The target is a DUF222 domain-containing protein from Actinomycetes, possibly a single domain of the full protein. Its site is largely helical, with contributions from strands and loops.

Target sequence: MDVETVRAVADTVAELHDGLDTGEGISGPAARRVIKAAARATVFEGTTINAATARKLIASEDLMIYDNPQAFVLCHYKRAQALCHRDDVKDTPSLDHCVPGCGNIVRTDRHAAGLRNRADVLDKRAAHAPQPVGDRLRARAGKLRDLADAHDRTRIVSNQKVL

Starting design, a helical minibinder of 92 residues: SRMRRFMRRVRRYKRRAERELNRAQRRGASAEEIEELREDLDFLEEIEDAEDFSEEELREMGRWMDRTPENPERRRYFRRLVRRLLYIKRNQ

This is the structural model for those sequences.
């Protein structure tokens, strides 16, 4: 794994930790284990991220959390649960092949807001599109809103900072 | 067939655009660049899904793609793909 990927993972972990501390909700099959992993990540608070520190972070395996903004999810990558590979199971996710049933998926409140914003864009585009294209765009917008609604119904929050 | 080869090419373009979007998001690209890449993916998806469109529907799609992207090079790119699809359907 190159230095840029390691830095991105470290940034994602830090952002998630900050979000959970301020009450951001998360959902998905990996949500509970990510809360536990984020709690351990507080041990790295204040550490300057360099190549050696980044390698230590990656070696933990419990902090392999990848942001997938295109799919509006985080991936808490566990090789055994990954559905994104065709051939051999790999040490890192194939983020351009993320599928909805994967046990590594986490969605955040920010992702749910992004889904709704994206749905609004698609609806506006549909208003000016030819009917068969507009119908598809509206259907896609509906699916995005359904995902955001499902997130809202199932989200959990970290209790560790709240008294 | 010509249609099968065309659709394989469209799917290849989609995968490339998906990777570019992911890279742009990771490096913190501007909101405009991100939206442009998302729009490219949307148009490629619509072209992929247009295999069953009539010739009239494809002409409407071509006009929509010729007026929607702000960048003239992007307009020409998507218009050419739709015109290629129309050509294939007319010569099946």
């Amino acid at each position: 794994m190159d230095v840029e990927t390691v830095r991105a993972v470290a940034d994602t972990v830090a952002e998630l930790h900050d979000g959970l501390d301020t009450g951001e909700g998360i959902s998905g099959p990996a949500a509970r284990r990510v809360i536990k992993a984020a709690a351990r990540a507080t041990v790295f608070e204040g550490t300057t991220i360099n190549a050696a520190t980044a390698r230590k972070l990656i070696a933990s395996e419990d902090l392999m959390i990848y942001d997938n903004p295109q799919a509006f999810v985080l991936c808490h990558y566990k090789r055994a649960q990954a559905l994104c590979h065709r051939d051999d199971v790999k040490d890192t996710p194939s983020l351009d092949h993320c599928v909805p049933g994967c046990g590594n998926i986490v969605r955040t409140d920010r992702h749910a807001a992004g889904l709704r914003n994206r749905a609004d864009v698609l609806d506006k585009r549909a208003a000016h599109a030819p009917q068969p294209v507009g119908d598809r765009l509206r259907a896609r917008a509906g699916k995005l809103r359904d995902l955001a609604d499902a997130h809202d119904r199932t989200r959990i929050v970290s209790n560790q900072k709240v008294l | 067939s010509r249609m099968r080869r065309f659709m394989r090419r469209v799917r290849r373009y989609k995968r490339r655009a998906e990777r570019e979007l992911n890279r742009a998001q990771r490096r913190g690209a501007s909101a405009e660049e991100i939206e442009e890449l998302r729009e490219d993916l949307d148009f490629l998806e619509e072209i992929e899904d247009a295999e069953d469109f009539s010739e009239e529907e494809l002409r409407e799609m071509g006009r929509w793609m010729d007026r929607t992207p702000e960048n003239p090079e992007r307009r020409r790119y998507f218009r050419r793909l739709v015109r290629r699809l129309l050509y294939i359907k007319r010569n099946q």

All structures and binding outcomes here were estimated by computation, and none was measured. Each mutant was built from, and compared with, the best design so far, called the baseline.

## Mutant 1: D49→S

D49→S, in the binder's second helix, was predicted to leave binding about the same. Aspartate had hydrogen-bonded to target R136 through its backbone, and serine also bonded to that arginine while resting against it. Binder E45 and E46 gained salt bridges to R136, though E45 lost one to target R140. The charge at position 49 seemed dispensable, but the baseline stayed.

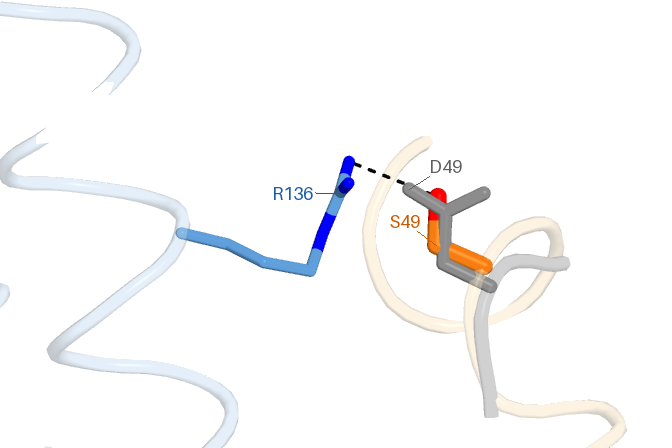
D49→S beside target R136, with the old side chain gray, the new one orange and target residues blue. In every panel, a dashed line is a polar contact in that particular model; only those that persist from model to model count as bonds in the text.

## Mutant 2: L21→R + Q25→D + E35→H + E46→Q

L21→R + Q25→D + E35→H + E46→Q was predicted to diminish binding sharply. Binder L21, Q25 and E46 had lain against target Q70, P69 and V133, respectively, while E35 had no stable partner. The mutant could not be placed reliably on the target and was dropped. New charges at packing positions may have hurt, but no replacement could be singled out.

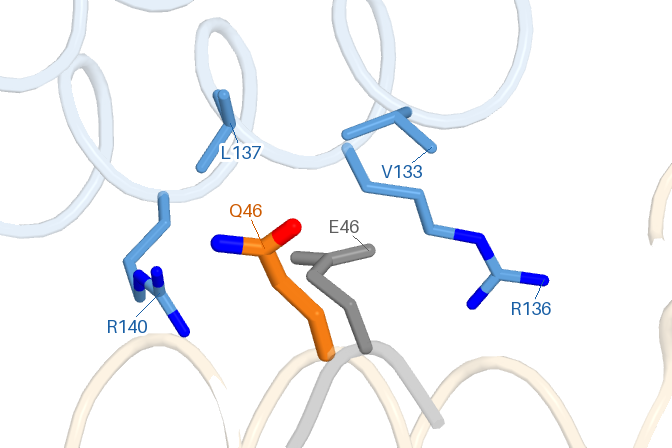
E46→Q with target V133, R136, L137 and R140.

## Mutant 3: Q25→I

Q25→I, in the first helix, was predicted to boost binding. Both side chains touched target P69, but nonpolar isoleucine is plausibly the better match for a proline ring. Hydrogen bonds also appeared from binder N22 to target N68 and the Q70 backbone, and from binder R15 to target H97, suggesting a better-seated helix. This became the baseline.

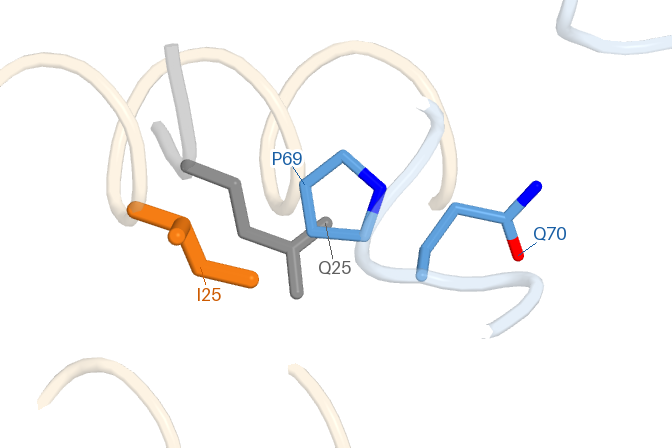
Q25→I with target P69 and Q70.

## Mutant 4: E46→I

With E46→I, the design was predicted to bind better. In the baseline, this second-helix glutamate touched target V133 and formed salt bridges with R136 and R140. Isoleucine gave up those bridges but reached both V133 and L137, while binder D52 paired with R136. Covering the hydrophobic patch apparently outweighed the lost charge pairs and some contacts shed by binder D49, F53 and R67. I46 was carried forward.

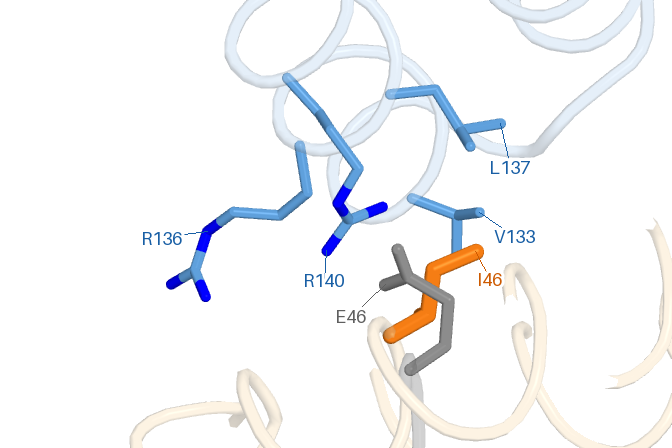
E46→I amid target V133, R136, L137 and R140.

## Mutant 5: E18→A + E39→V + D42→E + W64→F

E18→A + E39→V + D42→E + W64→F was computed to be favorable. A18 retained target Q70 and added D96, whereas V39 gave up a salt bridge to target R125. E42 preserved the bridges to target R118 and R125. In the third helix, F64 covered target R125, A129, P130 and V133 as tryptophan had, without its hydrogen bond to the H128 backbone.

Binder R38 also gained hydrogen bonds to the backbone of target P69 and Q70, while binder R15 lost its bond to H97. No single replacement could take the credit, and all four entered the baseline.

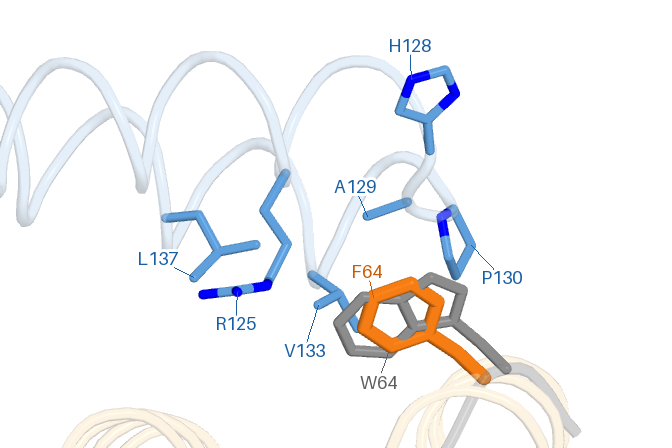
W64→F against target R125, H128, A129, P130, V133 and L137.

## Mutant 6: L21→M

L21→M made little difference to predicted binding. Methionine leaned on target Q70 as leucine had, so either hydrophobic side chain seemed adequate at this first-helix position. Polar contacts shifted elsewhere, including a new salt bridge from binder R26 to target D11, without net benefit. L21 remained.

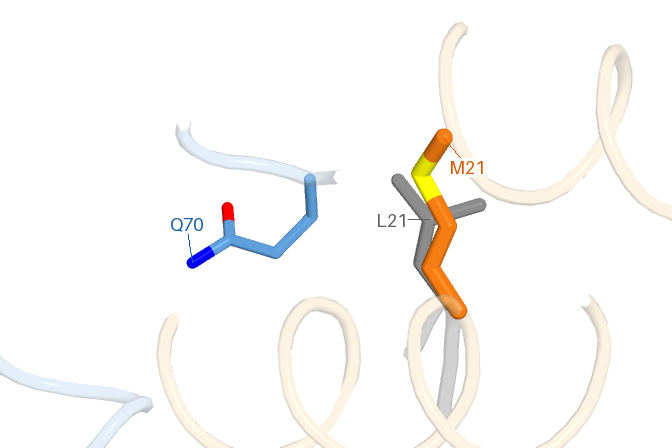
L21→M next to target Q70.

## Mutant 7: R67→Y

R67→Y was predicted to bind worse. The third-helix arginine had only grazed target H128 and P130, and tyrosine found no stable partner. Target R125 lost its salt bridge with binder E35 and its contact with binder F64, although binder V39 now touched it. The cost may therefore have been indirect, and R67 was retained.

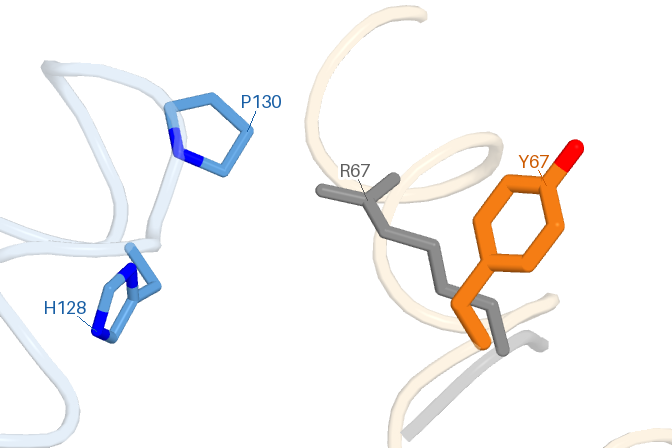
R67→Y near target H128 and P130.

## Mutant 8: R38→Q + D52→I + E60→Q + F64→Q

R38→Q + D52→I + E60→Q + F64→Q was computed to be strongly unfavorable. Q38 touched only target R118, losing arginine's hold on P69, Q70 and F72. In the binder's loop, I52 could not maintain the salt bridge to target R136. Q60 merely brushed target P130, and Q64 kept A129 and P130 but left R125 and V133. The losses spanned too much of the interface to assign blame, and the baseline stood.

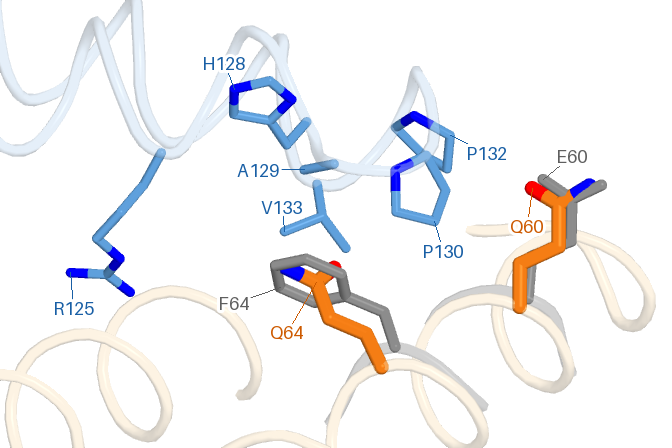
F64→Q and E60→Q with target R125, H128, A129, P130, P132 and V133.

## Mutant 9: F64→L

F64→L was predicted to diminish binding greatly. Leucine still met target P130 and V133 but no longer reached R125 or A129, and binder D49 lost its backbone bond to target R136. Hydrophobicity alone seemed insufficient here. Tryptophan and phenylalanine had both spanned the patch, while leucine and glutamine covered only part, suggesting a need for a broad aromatic ring. F64 stayed.

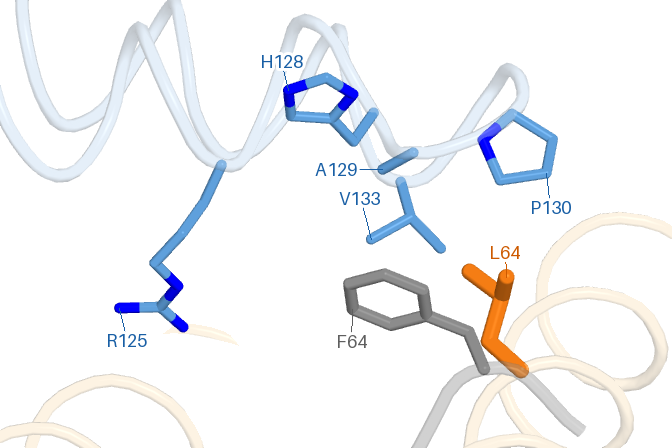
F64→L facing target R125, H128, A129, P130 and V133.

## Mutant 10: E57→D

E57→D was computed to be roughly neutral. The shorter acid still rested on target P132, so this third-helix contact apparently did not need glutamate's reach. Binder R26 again paired with target D11 to no clear advantage, and E57 was kept.

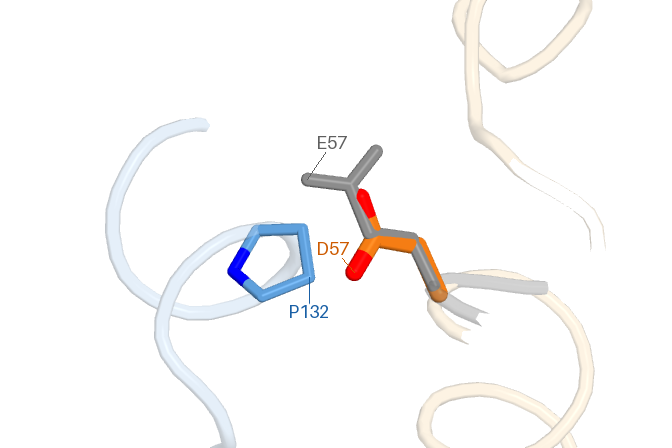
E57→D beside target P132.

## Mutant 11: N22→H + E35→I + E57→T + R67→Y

N22→H + E35→I + E57→T + R67→Y was predicted to bind far worse. No dependable bound arrangement emerged, so the new contacts were unknown. The mutant altered N22, which had hydrogen-bonded to target N68 and Q70, and E57, which had touched target P132. It also removed the acid bridging target R118 and R125, and included R67→Y, already unfavorable alone. It was set aside.

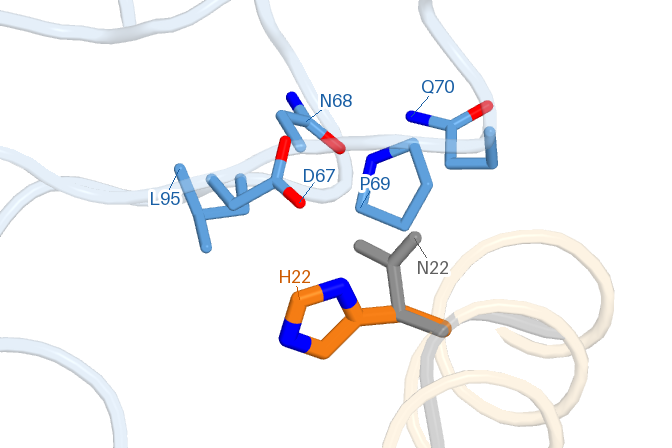
N22→H, overlaid on the baseline's pose, with target D67, N68, P69, Q70 and L95.

## Mutant 12: E42→D

Predicted binding was essentially unchanged by E42→D. Aspartate kept the contact with target L122 and the salt bridge to R118, and exchanged R125 for R140. With several arginines in reach, either acid could apparently find partners. This suggested that D42→E had contributed little to mutant 5, though E42 remained in the baseline.

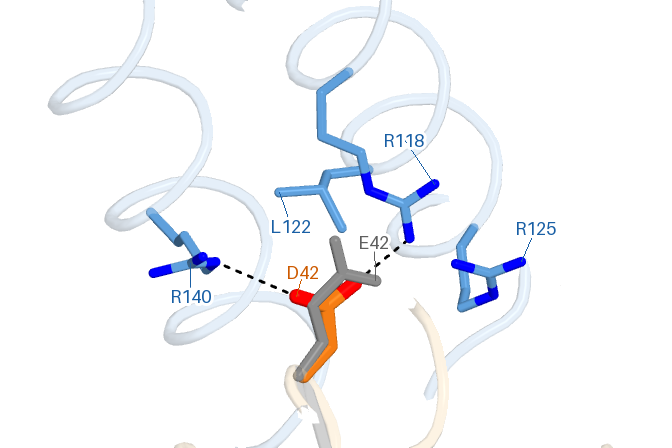
E42→D among target R118, L122, R125 and R140.

## Mutant 13: E60→L

E60→L was predicted to bind about as well as the baseline. Both side chains lay against target P130 from the third helix. Unlike at position 25, a nonpolar residue beside a proline brought no clear gain, and the contacts did not explain the difference. E60 stayed.

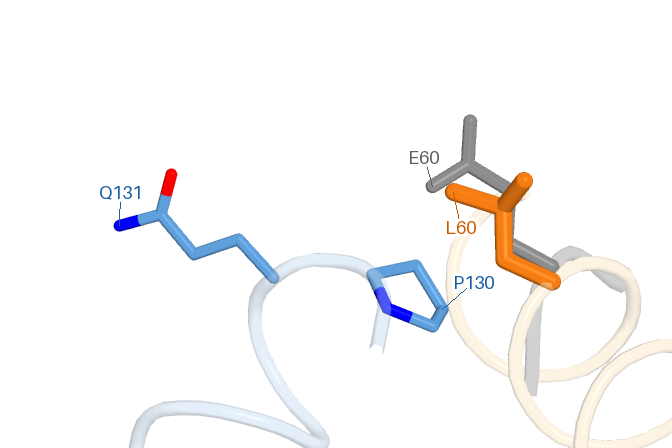
E60→L near target P130 and Q131.

## Mutant 14: R15→V + E35→P + E45→H + E57→F

R15→V + E35→P + E45→H + E57→F was computed to be highly unfavorable and was discarded. V15 still touched target D96 and H97 without placing a positive charge near R86, and F57 spread from target P132 onto V133 and R136. However, P35 lost the salt bridges to target R118 and R125, and H45 traded one with target R140 for a hydrogen bond. Lost charge pairing, or proline distorting the second helix, could have outweighed the added packing.

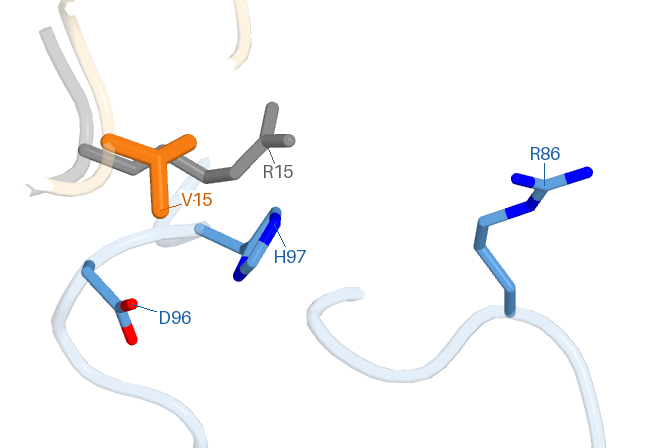
R15→V with target R86, D96 and H97.

## Mutant 15: L21→M + N22→Y + L41→S + E42→R

L21→M + N22→Y + L41→S + E42→R was predicted to diminish binding severely. Its position on the target was uncertain, and it was not kept. L21→M had been harmless alone, pointing toward the other replacements. R42 would bring a positive charge toward target R118 and R125, and bulky Y22 might disrupt asparagine's hydrogen bonds. L41 had scarcely touched target Q70 but might have supported the binder's fold.

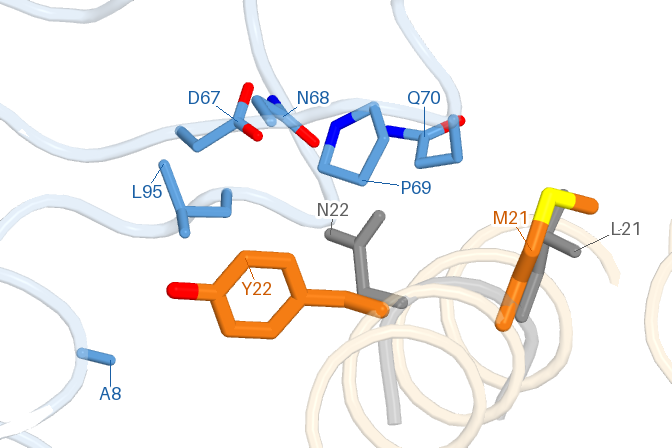
N22→Y and L21→M, overlaid on the baseline's pose, with target A8, D67, N68, P69, Q70 and L95.

## Mutant 16: R38→Q

R38→Q alone left predicted binding about level. Glutamine lost the backbone hydrogen bonds to target P69 and Q70 and the packing on Q70 and F72, keeping only R118. Relief of repulsion from R118 may have compensated. This replacement was thus unlikely to explain mutant 8 by itself. The baseline kept R38.

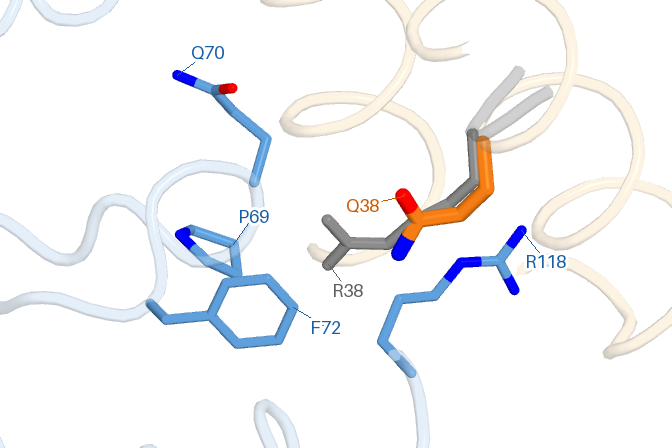
R38→Q with target P69, Q70, F72 and R118.

## The final design and the target's preferences

The best design was mutant 5, which carried E18→A + Q25→I + E39→V + D42→E + E46→I + W64→F. It was predicted to bind far better than the starting design, with a confidently modelled interface.

Final sequence: SRMRRFMRRVRRYKRRAARELNRAIRRGASAEEIEELRVDLEFLEIIEDAEDFSEEELREMGRFMDRTPENPERRRYFRRLVRRLLYIKRNQ

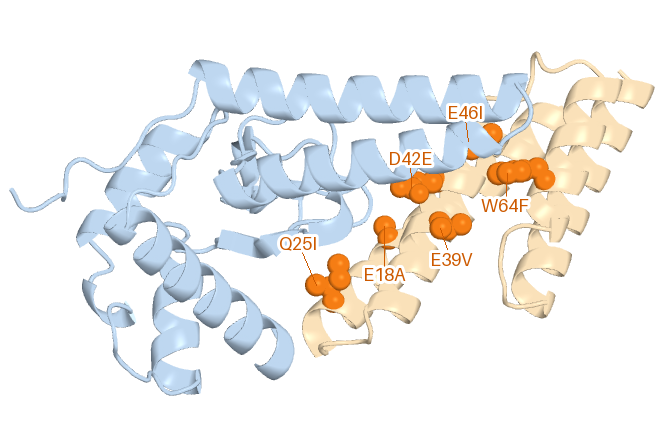
The final complex, with the target pale blue, the binder pale orange and side chains that differ from the start as orange spheres.

The predictions favored isoleucine at binder position 25, against target P69, and at 46, by target L137. They also favored an aromatic ring at 64, spanning target R125, A129, P130 and V133. Binder acids at 35, 42, 45 and 52 complemented target R118, R125, R136 and R140, and binder N22 bonded to target N68 and Q70, although these residues were only removed alongside other changes.

Binder positions 21, 38, 49, 57 and 60 each tolerated a replacement without predicted gain, and either acid served at 42. The predictions argued against leucine at 64 and tyrosine at 67 and, less directly, against stripping away the acids facing the target's arginines or enlarging the side chain at 22.